Fitting a helical minibinder to Immunity protein 51

How can a pair of helices cover a surface that is greasy in one place and polar just beside it? That is the problem posed by Immunity protein 51 from Micromonospora. Its strands present valine, leucine and isoleucine, while hydroxyls, amides and carboxylates lie close by, and a binder that takes water away from those groups has to offer them something in return.

The target sequence is: MLDDPATFAPFVLLEYPHAPGTYCLILTNEQMEEVAERFEEAGAEGNGHDWEALAEAVVQTREPGLADDLSFTSESGTFAVNSTNLDALRRLASILHSAYHDEALLSALLRDAGPDTSVR

We start from this 72-residue minibinder: MSKAEELKEIIEKEIKKGGNNSLAQELASEIDDAELAEELVEFLEEQKEKDPAYESLYAIIRHILKPIKASQ

Here is the predicted structure of the unmutated complex.
Amino acid sequence: MLDDPATFAPFVLLEYPHAPGTYCLILTNEQMEEVAERFEEAGAEGNGHDWEALAEAVVQTREPGLADDLSFTSESGTFAVNSTNLDALRRLASILHSAYHDEALLSALLRDAGPDTSVR
Amino acid sequence: MSKAEELKEIIEKEIKKGGNNSLAQELASEIDDAELAEELVEFLEEQKEKDPAYESLYAIIRHILKPIKASQ
């Protein structure tokens, strides 16, 4: 059973109608524009690819065990991540939802992710 | 009234209320056939050109319904 629509708003958590047990977490362009300034301060546009990069960085630093469960299908106008593991999406959604609504947290996560200019 | 017409009426009724998350989840549970999916995507594409309130719902619905078309 999926969470209440408001739980991770403005992110949408839904189940694919043709693939029961496969879920998607989505954020769209209008919603991303509301917080684009934080991404711009970090050197990005704040589009779906930038949210994807942030999500990947968050997974690597906070929840690396989730990485194999996630499949990103973002476009510039849509952040999208898929999984058959609903709990994995809920954990990621919780972090991203918090970042969306907390400018200081978003900025901190972006600083930790950063445009990677160093060779590792 | 066809299923497509019913869903279009629901969309027109609800789109200005905000809370497209709830509407997107409802549509996802109702659309299980490629012809219905194509019709609603086309409807939303036309509407978003006239009214930006439809942009987010169009993006969501277009995204989740791609696999229905591929599976049929």
């Amino acid at each position: 059973m999926l969470d209440d629509p408001a739980t991770f708003a403005p992110f949408v958590l839904l189940e694919y109608p043709h693939a029961p047990g496969t879920y998607c977490l989505i954020l769209t362009n209008e919603q991303m524009e509301e917080v684009a300034e934080r991404f711009e301060e970090a050197g990005a546009e704040g589009n779906g690819h930038d949210w994807e990069a942030l999500a990947e960085a968050v997974v690597q630093t906070r929840e690396p065990g989730l990485a194999d469960d996630l499949s990103f299908t973002s476009e510039s106008g849509t952040f999208a991540v898929n999984s058959t593991n609903l709990d994995a999406l809920r954990r990621l959604a919780s972090i991203l939802h918090s970042a969306y609504h907390d400018e200081a947290l978003l900025s901190a996560l972006l600083r930790d992710a950063g445009p990677d200019t160093s060779v590792r | 009234m066809s299923k497509a017409e019913e869903l279009k009426e629901i969309i027109e009724k609800e789109i200005k209320k905000g809370g497209n998350n709830s509407l997107a989840q409802e549509l996802a549970s109702e659309i299980d056939d490629a012809e219905l999916a194509e019709e609603l995507v086309e409807f939303l594409e036309e509407q978003k050109e006239k009214d930006p309130a439809y942009e987010s719902l169009y993006a969501i619905i277009r995204h989740i319904l791609k696999p229905i078309k591929a599976s049929q």

All structures and outcomes here are computed predictions, and none has been checked by experiment.

On the binder's helix 2, Asn21 and Gln25 hydrogen bond to the target's backbone. On its helix 4, Ile60 and Ile64 cover the hydrophobic strands, while Arg62 and Lys66 pair with target Glu75. Each round edits the best binder so far, which we call the template.

Round 1 changes glutamine 25 to valine, and the prediction is about the same, so the template stays. Valine still touches target Pro5 but gives up Leu14 and the hydrogen bond to the Leu13 backbone. That bond appears dispensable here.

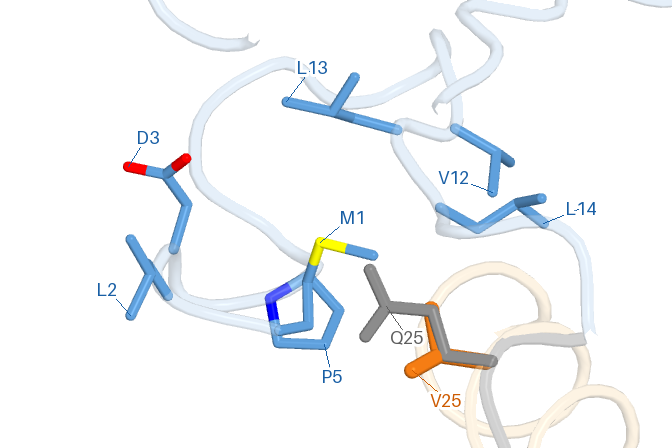
Glutamine 25 to valine, with the old side chain gray, the new one orange, and target residues including Pro5, Leu13 and Leu14 blue. Throughout, dashed lines are the polar contacts of just the one model drawn; the text goes by what most predictions agree on, which may be fewer bonds.

Round 2 pairs alanine 28 to valine with arginine 62 to alanine. It performs on a par with the template and is not kept. The valine, on helix 2, settles against target Leu14 and Pro17, while the salt bridge to Glu75 disappears. A gain may offset a loss, or neither may matter much.

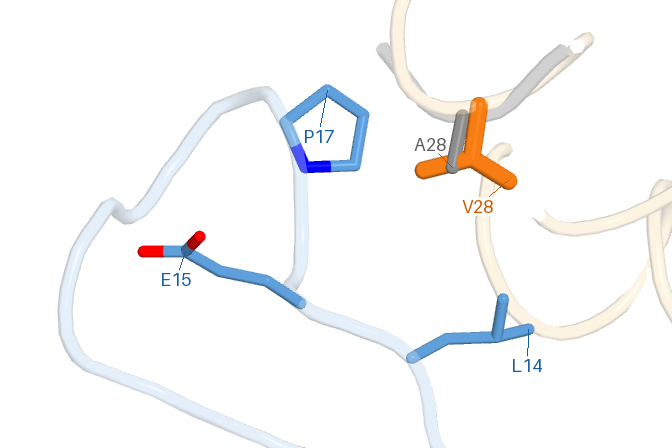
Alanine 28 to valine, beside target Leu14, Glu15 and Pro17.

Round 3 takes alanine 24 to glutamate, glutamine 25 to asparagine and alanine 28 to arginine, giving a far poorer predicted binder. No reliable docking emerges. The alanines lay near target Val12 and Pro17, so long charged side chains may be hard to accommodate along this face of helix 2.

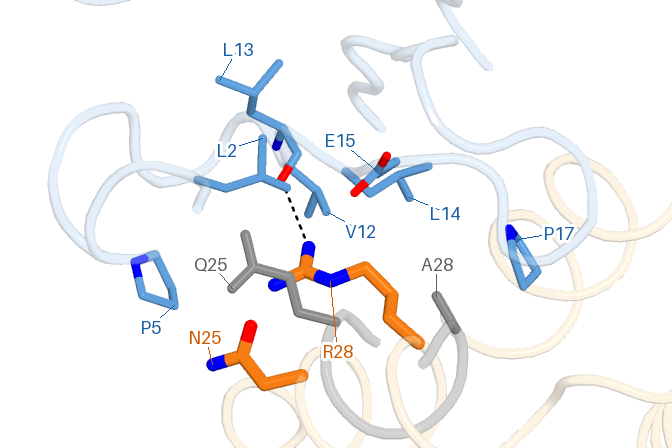
Glutamine 25 to asparagine and alanine 28 to arginine, near target Pro5, Leu13 and Pro17.

In round 4 we have serine 56 to leucine, alanine 59 to leucine and isoleucine 68 to serine, all on helix 4. The variant underperforms in silico, and its placement is uncertain. Leucine cannot reproduce the serine's hydrogen bond to target Thr28, and serine offers target Pro17 and His18 less surface than isoleucine, but we cannot assign blame.

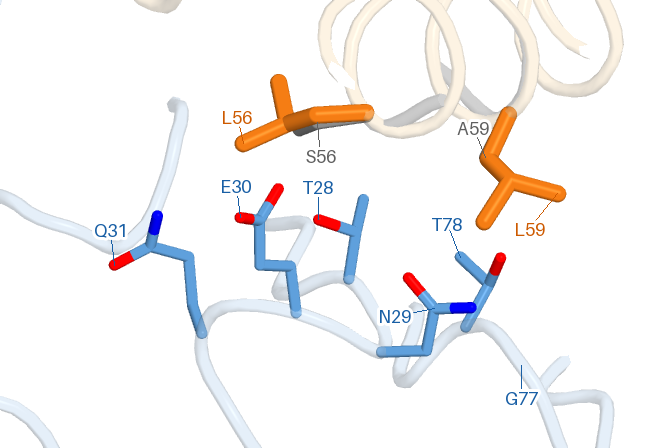
Serine 56 to leucine and alanine 59 to leucine, near target Thr28, Glu30 and Thr78.

Round 5, isoleucine 31 to glutamine in a binder loop and glutamate 55 to aspartate on helix 4, yields a poorer predicted binder with no trustworthy placement. The original residues only graze target Pro17 and Glu30, so the contacts do not explain this.

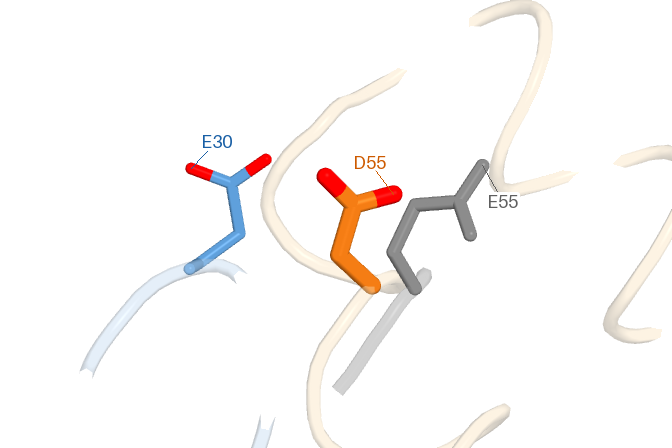
Glutamate 55 to aspartate, beside target Glu30.

Round 6 combines asparagine 21 to arginine, arginine 62 to lysine and isoleucine 64 to valine, and it underperforms in silico. Binder Arg21 keeps the backbone hydrogen bond to target Pro5 but loses that to Phe11. The lysine fails to hold target Glu75, and the valine trades Tyr16 for Pro17. Several small losses may add up.

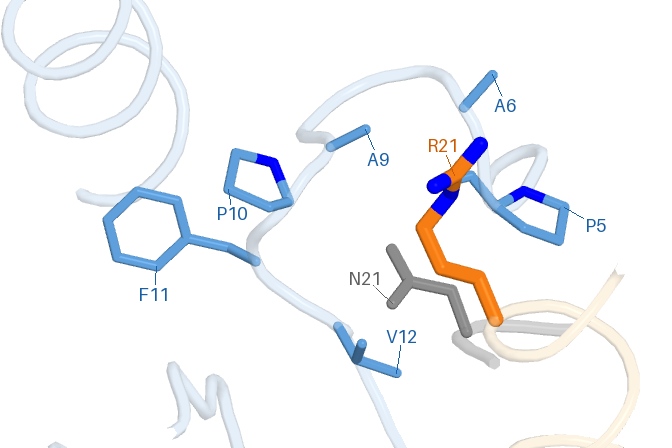
Asparagine 21 to arginine, among target Pro5, Ala9, Phe11 and Val12.

Round 7 brings asparagine 20 to phenylalanine, asparagine 21 to valine and isoleucine 60 to threonine. This is a better predicted binder and becomes the template. The phenylalanine reaches target Val12 and Gln31 from a previously idle position, and the valine exchanges backbone hydrogen bonds for packing across Pro5, Pro10 and Val12. The threonine retains only Val12, losing Ile26 and Thr28. Added nonpolar cover from helix 2 plausibly outweighs that loss, though no edit is isolated.

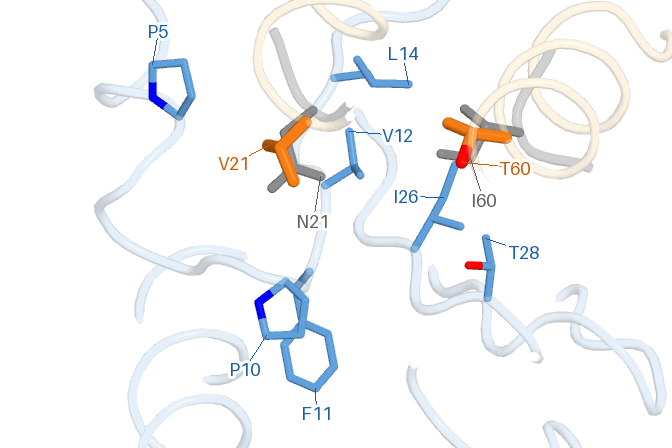
Asparagine 21 to valine and isoleucine 60 to threonine, with target Pro5, Pro10, Val12 and Ile26.

With phenylalanine 20 to valine, glutamine 25 to glutamate and leucine 65 to isoleucine, round 8 underperforms badly in silico. Valine falls short of target Val12 and Gln31, glutamate drops the bond to the Leu13 backbone, and binder His63 lets go of target Thr73. The missing ring may be costly, as may a negative charge near the target's acidic amino terminus.

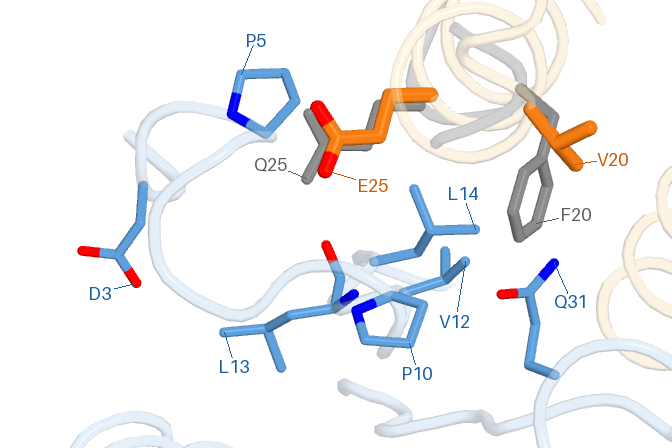
Glutamine 25 to glutamate and phenylalanine 20 to valine, near target Asp3, Val12, Leu13 and Gln31.

Round 9 tries alanine 28 to valine, serine 56 to asparagine and threonine 60 to asparagine. The result is a much poorer predicted binder that cannot be docked convincingly. The template's serine bonds to target Thr28, Glu30 and Gln31, and its threonine touches Val12. Since the valine was tolerated earlier, suspicion falls on the asparagines.

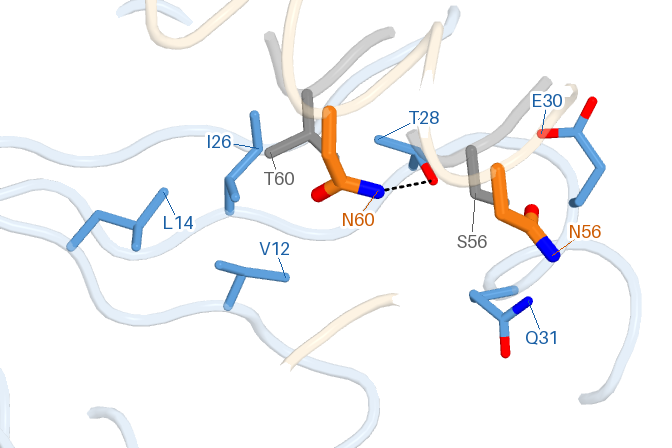
Serine 56 to asparagine and threonine 60 to asparagine, facing target Val12, Thr28, Glu30 and Gln31.

Round 10 changes glutamine 25 to leucine, isoleucine 64 to phenylalanine and leucine 65 to glutamine, and underperforms by a wide margin in silico. The isoleucine rested against target Leu14 and Tyr16, where a rigid ring may not fit. Without a dependable model of the complex, that remains a guess.

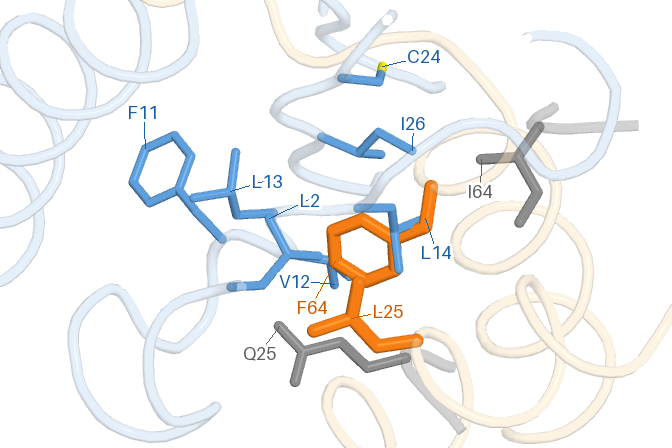
Glutamine 25 to leucine and isoleucine 64 to phenylalanine, laid onto the earlier design's pose near target Val12, Leu14 and Ile26.

Phenylalanine 20 to tryptophan, alanine 24 to phenylalanine and isoleucine 64 to lysine make round 11 a far poorer predicted binder. Its position on the target is unresolved. Bulkier rings could crowd each other over target Val12, and lysine would bring a charge to Leu14, where isoleucine offered hydrocarbon.

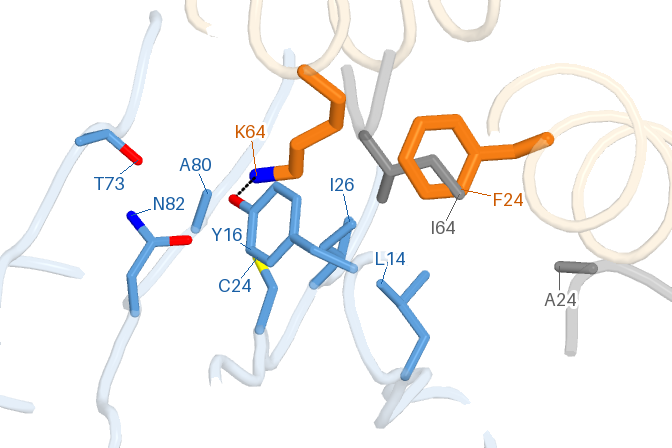
Isoleucine 64 to lysine and alanine 24 to phenylalanine, with target Leu14, Tyr16 and Ile26.

Round 12 takes threonine 60 to serine, histidine 63 to phenylalanine and leucine 65 to phenylalanine. It underperforms in silico. Serine loosens the contact with target Val12, while binder Phe65 gains target Pro17. Binder Phe63 still covers target Ile26, Thr78 and Ala80 but cannot hydrogen bond to Thr73, suggesting that histidine's polar ring has value here.

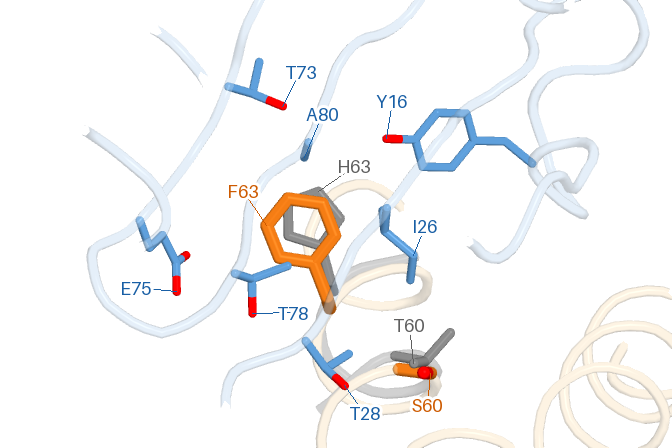
Histidine 63 to phenylalanine and threonine 60 to serine, near target Ile26, Thr28, Thr73 and Ala80.

Round 13 makes a single edit, proline 67 to methionine, which strongly outperforms the template in silico and is carried forward. Proline had no lasting contact, whereas methionine lies against target Tyr16 and Thr73. Binder His63 shifts its hydrogen bond from target Thr73 to Tyr16, and binder Ala24 closes on target Val12 as binder Thr60 leaves it. The benefit probably comes from the new packing, and perhaps from restoring a backbone NH to helix 4.

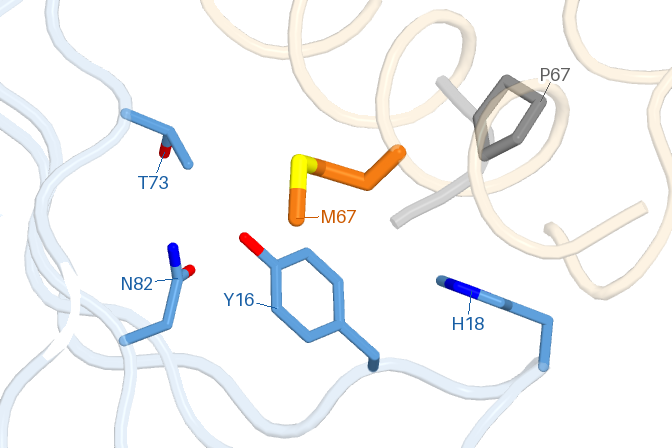
Proline 67 to methionine, beside target Tyr16, His18, Thr73 and Asn82.

Round 14 tests alanine 24 to leucine, alanine 28 to threonine and arginine 62 to isoleucine, producing a much poorer predicted binder with no clear docking. The template's alanines now sit directly against target Val12 and Leu14, so there may be little room to grow, particularly at 24. Isoleucine also cannot form the salt bridge to target Glu75.

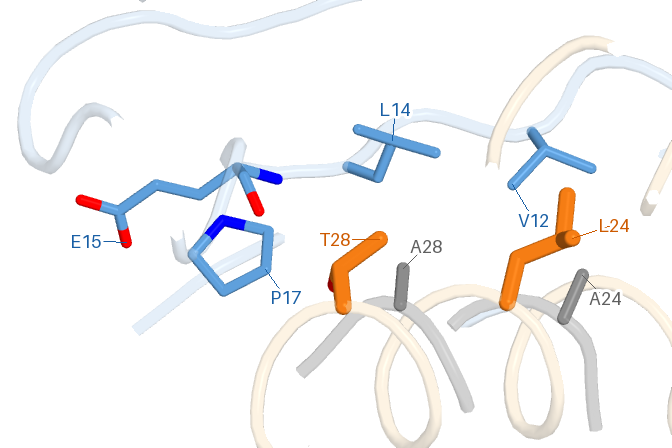
Alanine 28 to threonine and alanine 24 to leucine, laid onto the earlier design's pose by target Val12, Leu14 and Pro17.

In round 15, threonine 60 to aspartate and histidine 63 to glutamine underperform severely in silico. The binder shifts on the target. Aspartate bonds to target Thr28 and the backbone of Asn29 and Glu30, while glutamine abandons Tyr16 and Ile26. The new hydrogen bonds apparently do not make up for the lost histidine and altered fit.

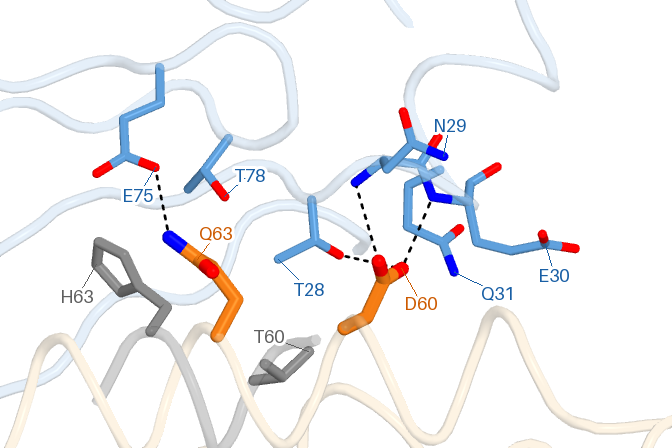
Histidine 63 to glutamine and threonine 60 to aspartate, with the old binder laid onto the new pose near target Thr28, Glu30 and Glu75.

Round 16, arginine 62 to tyrosine, leaves the prediction essentially level, and the template keeps its arginine. The salt bridge to target Glu75 goes, as does the bond from binder Lys66 to the target's Thr73 backbone. As round 2 hinted, this ion pair seems to contribute little.

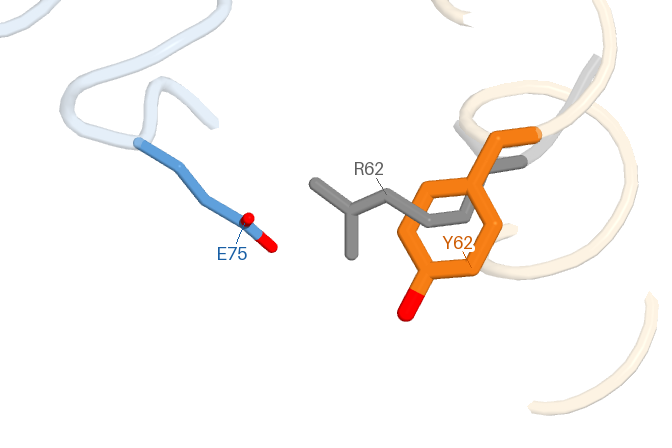
Arginine 62 to tyrosine, beside target Glu75.

Round 17 introduces glutamine 25 to arginine, glutamate 55 to lysine and serine 56 to aspartate. Together they outperform the template in silico and replace it. Arginine keeps target Pro5 and the Leu13 bond, adding Leu2, Leu14 and a bond to the Asp3 backbone. Aspartate bonds to target Thr28 and Gln31, where serine bonded to Glu30 and Gln31. Lysine puts a positive charge in place of a negative one beside target Glu30. Longer reach and better charge matching may both help.

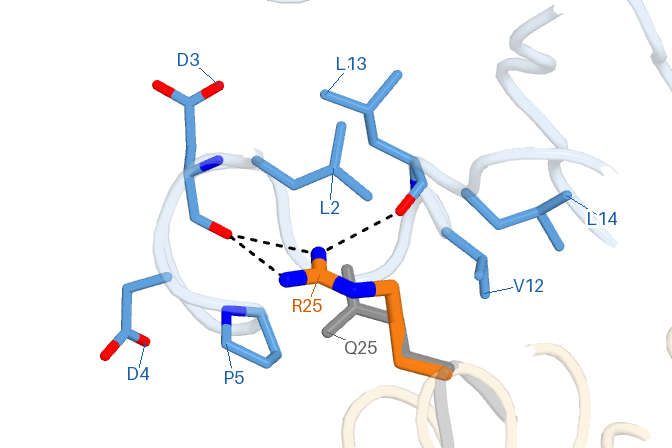
Glutamine 25 to arginine, among target Leu2, Asp3, Pro5 and Leu13.

Round 18 changes alanine 24 to tyrosine, aspartate 56 to glycine and isoleucine 68 to phenylalanine, and we get a far poorer predicted binder. Tyrosine touches target Val12 just as alanine did, and phenylalanine adds Pro17 to His18. Glycine is the likeliest liability, since it forfeits the bonds to target Thr28 and Gln31 and tends to weaken helices.

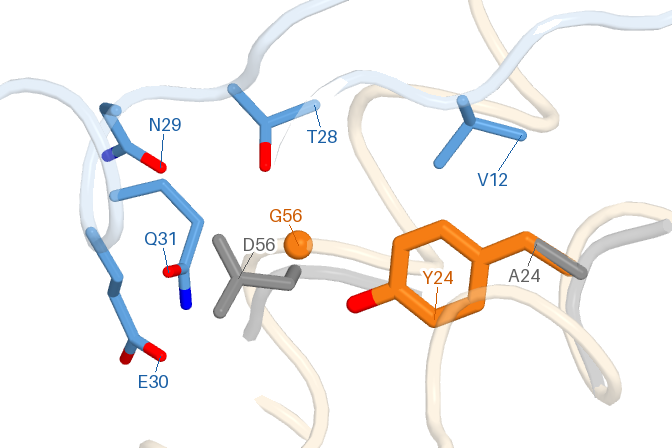
Aspartate 56 to glycine and alanine 24 to tyrosine, with target Val12, Thr28 and Gln31.

Round 19 joins the binder edits glutamate 30 to histidine and alanine 59 to leucine. The variant is a better predicted binder and is adopted. Histidine only brushes target Pro17, while leucine extends alanine's contact with Thr28 to Asn29. Binder Lys55 now forms a salt bridge with target Glu30, and binder Asp56 bonds to the target's Asn29 backbone, although some packing on Gln31 and Leu14 is lost. The same leucine appeared in round 4, so an edit's fate can depend on its company.

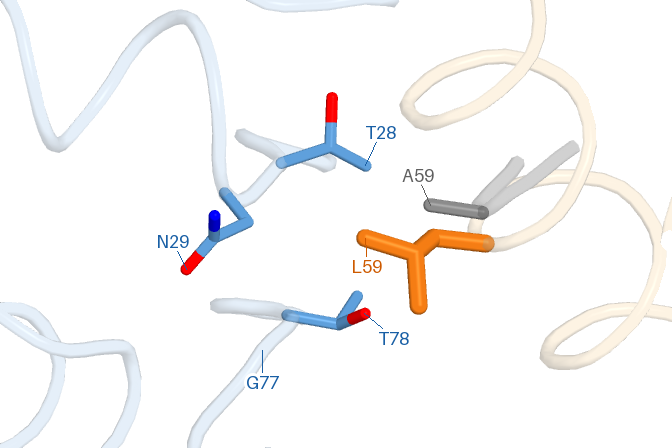
Alanine 59 to leucine, near target Thr28, Asn29, Gly77 and Thr78.

That design is the best overall, a far better predicted binder than the start, with a confidently modelled interface. It carries the edits of rounds 7, 13, 17 and 19.

Its sequence is: MSKAEELKEIIEKEIKKGGFVSLARELASHIDDAELAEELVEFLEEQKEKDPAYKDLYLTIRHILKMIKASQ

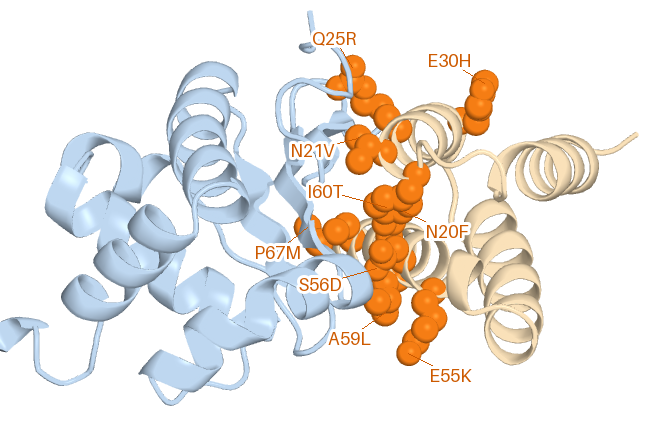
The whole final complex, with the target pale blue, the binder pale orange and side chains that differ from the start as orange spheres.

So what does this target want? On the binder's helix 2, the predictions favor nonpolar Phe20 and Val21 over the target's patch around Val12, a small residue at 24, a small nonpolar one at 28, and Arg25 reaching the target's backbone. On helix 4, they favor Lys55, Asp56 and Leu59, which offer a complementary charge, hydrogen bond acceptors and packing to the target stretch from Thr28 to Gln31. Further along, binder His63 and Met67 meet target Tyr16 with a polar ring and a flexible hydrophobic chain. Methionine is the only gain traced to a single edit, while the salt bridge from binder position 62 looks optional.

The predictions disfavor designs with bulk or charge at binder position 24, a replacement for the histidine at 63 or the isoleucine at 64, or a residue at 56 whose side chain cannot hydrogen bond. These warnings all come from combined edits, so they remain inferences.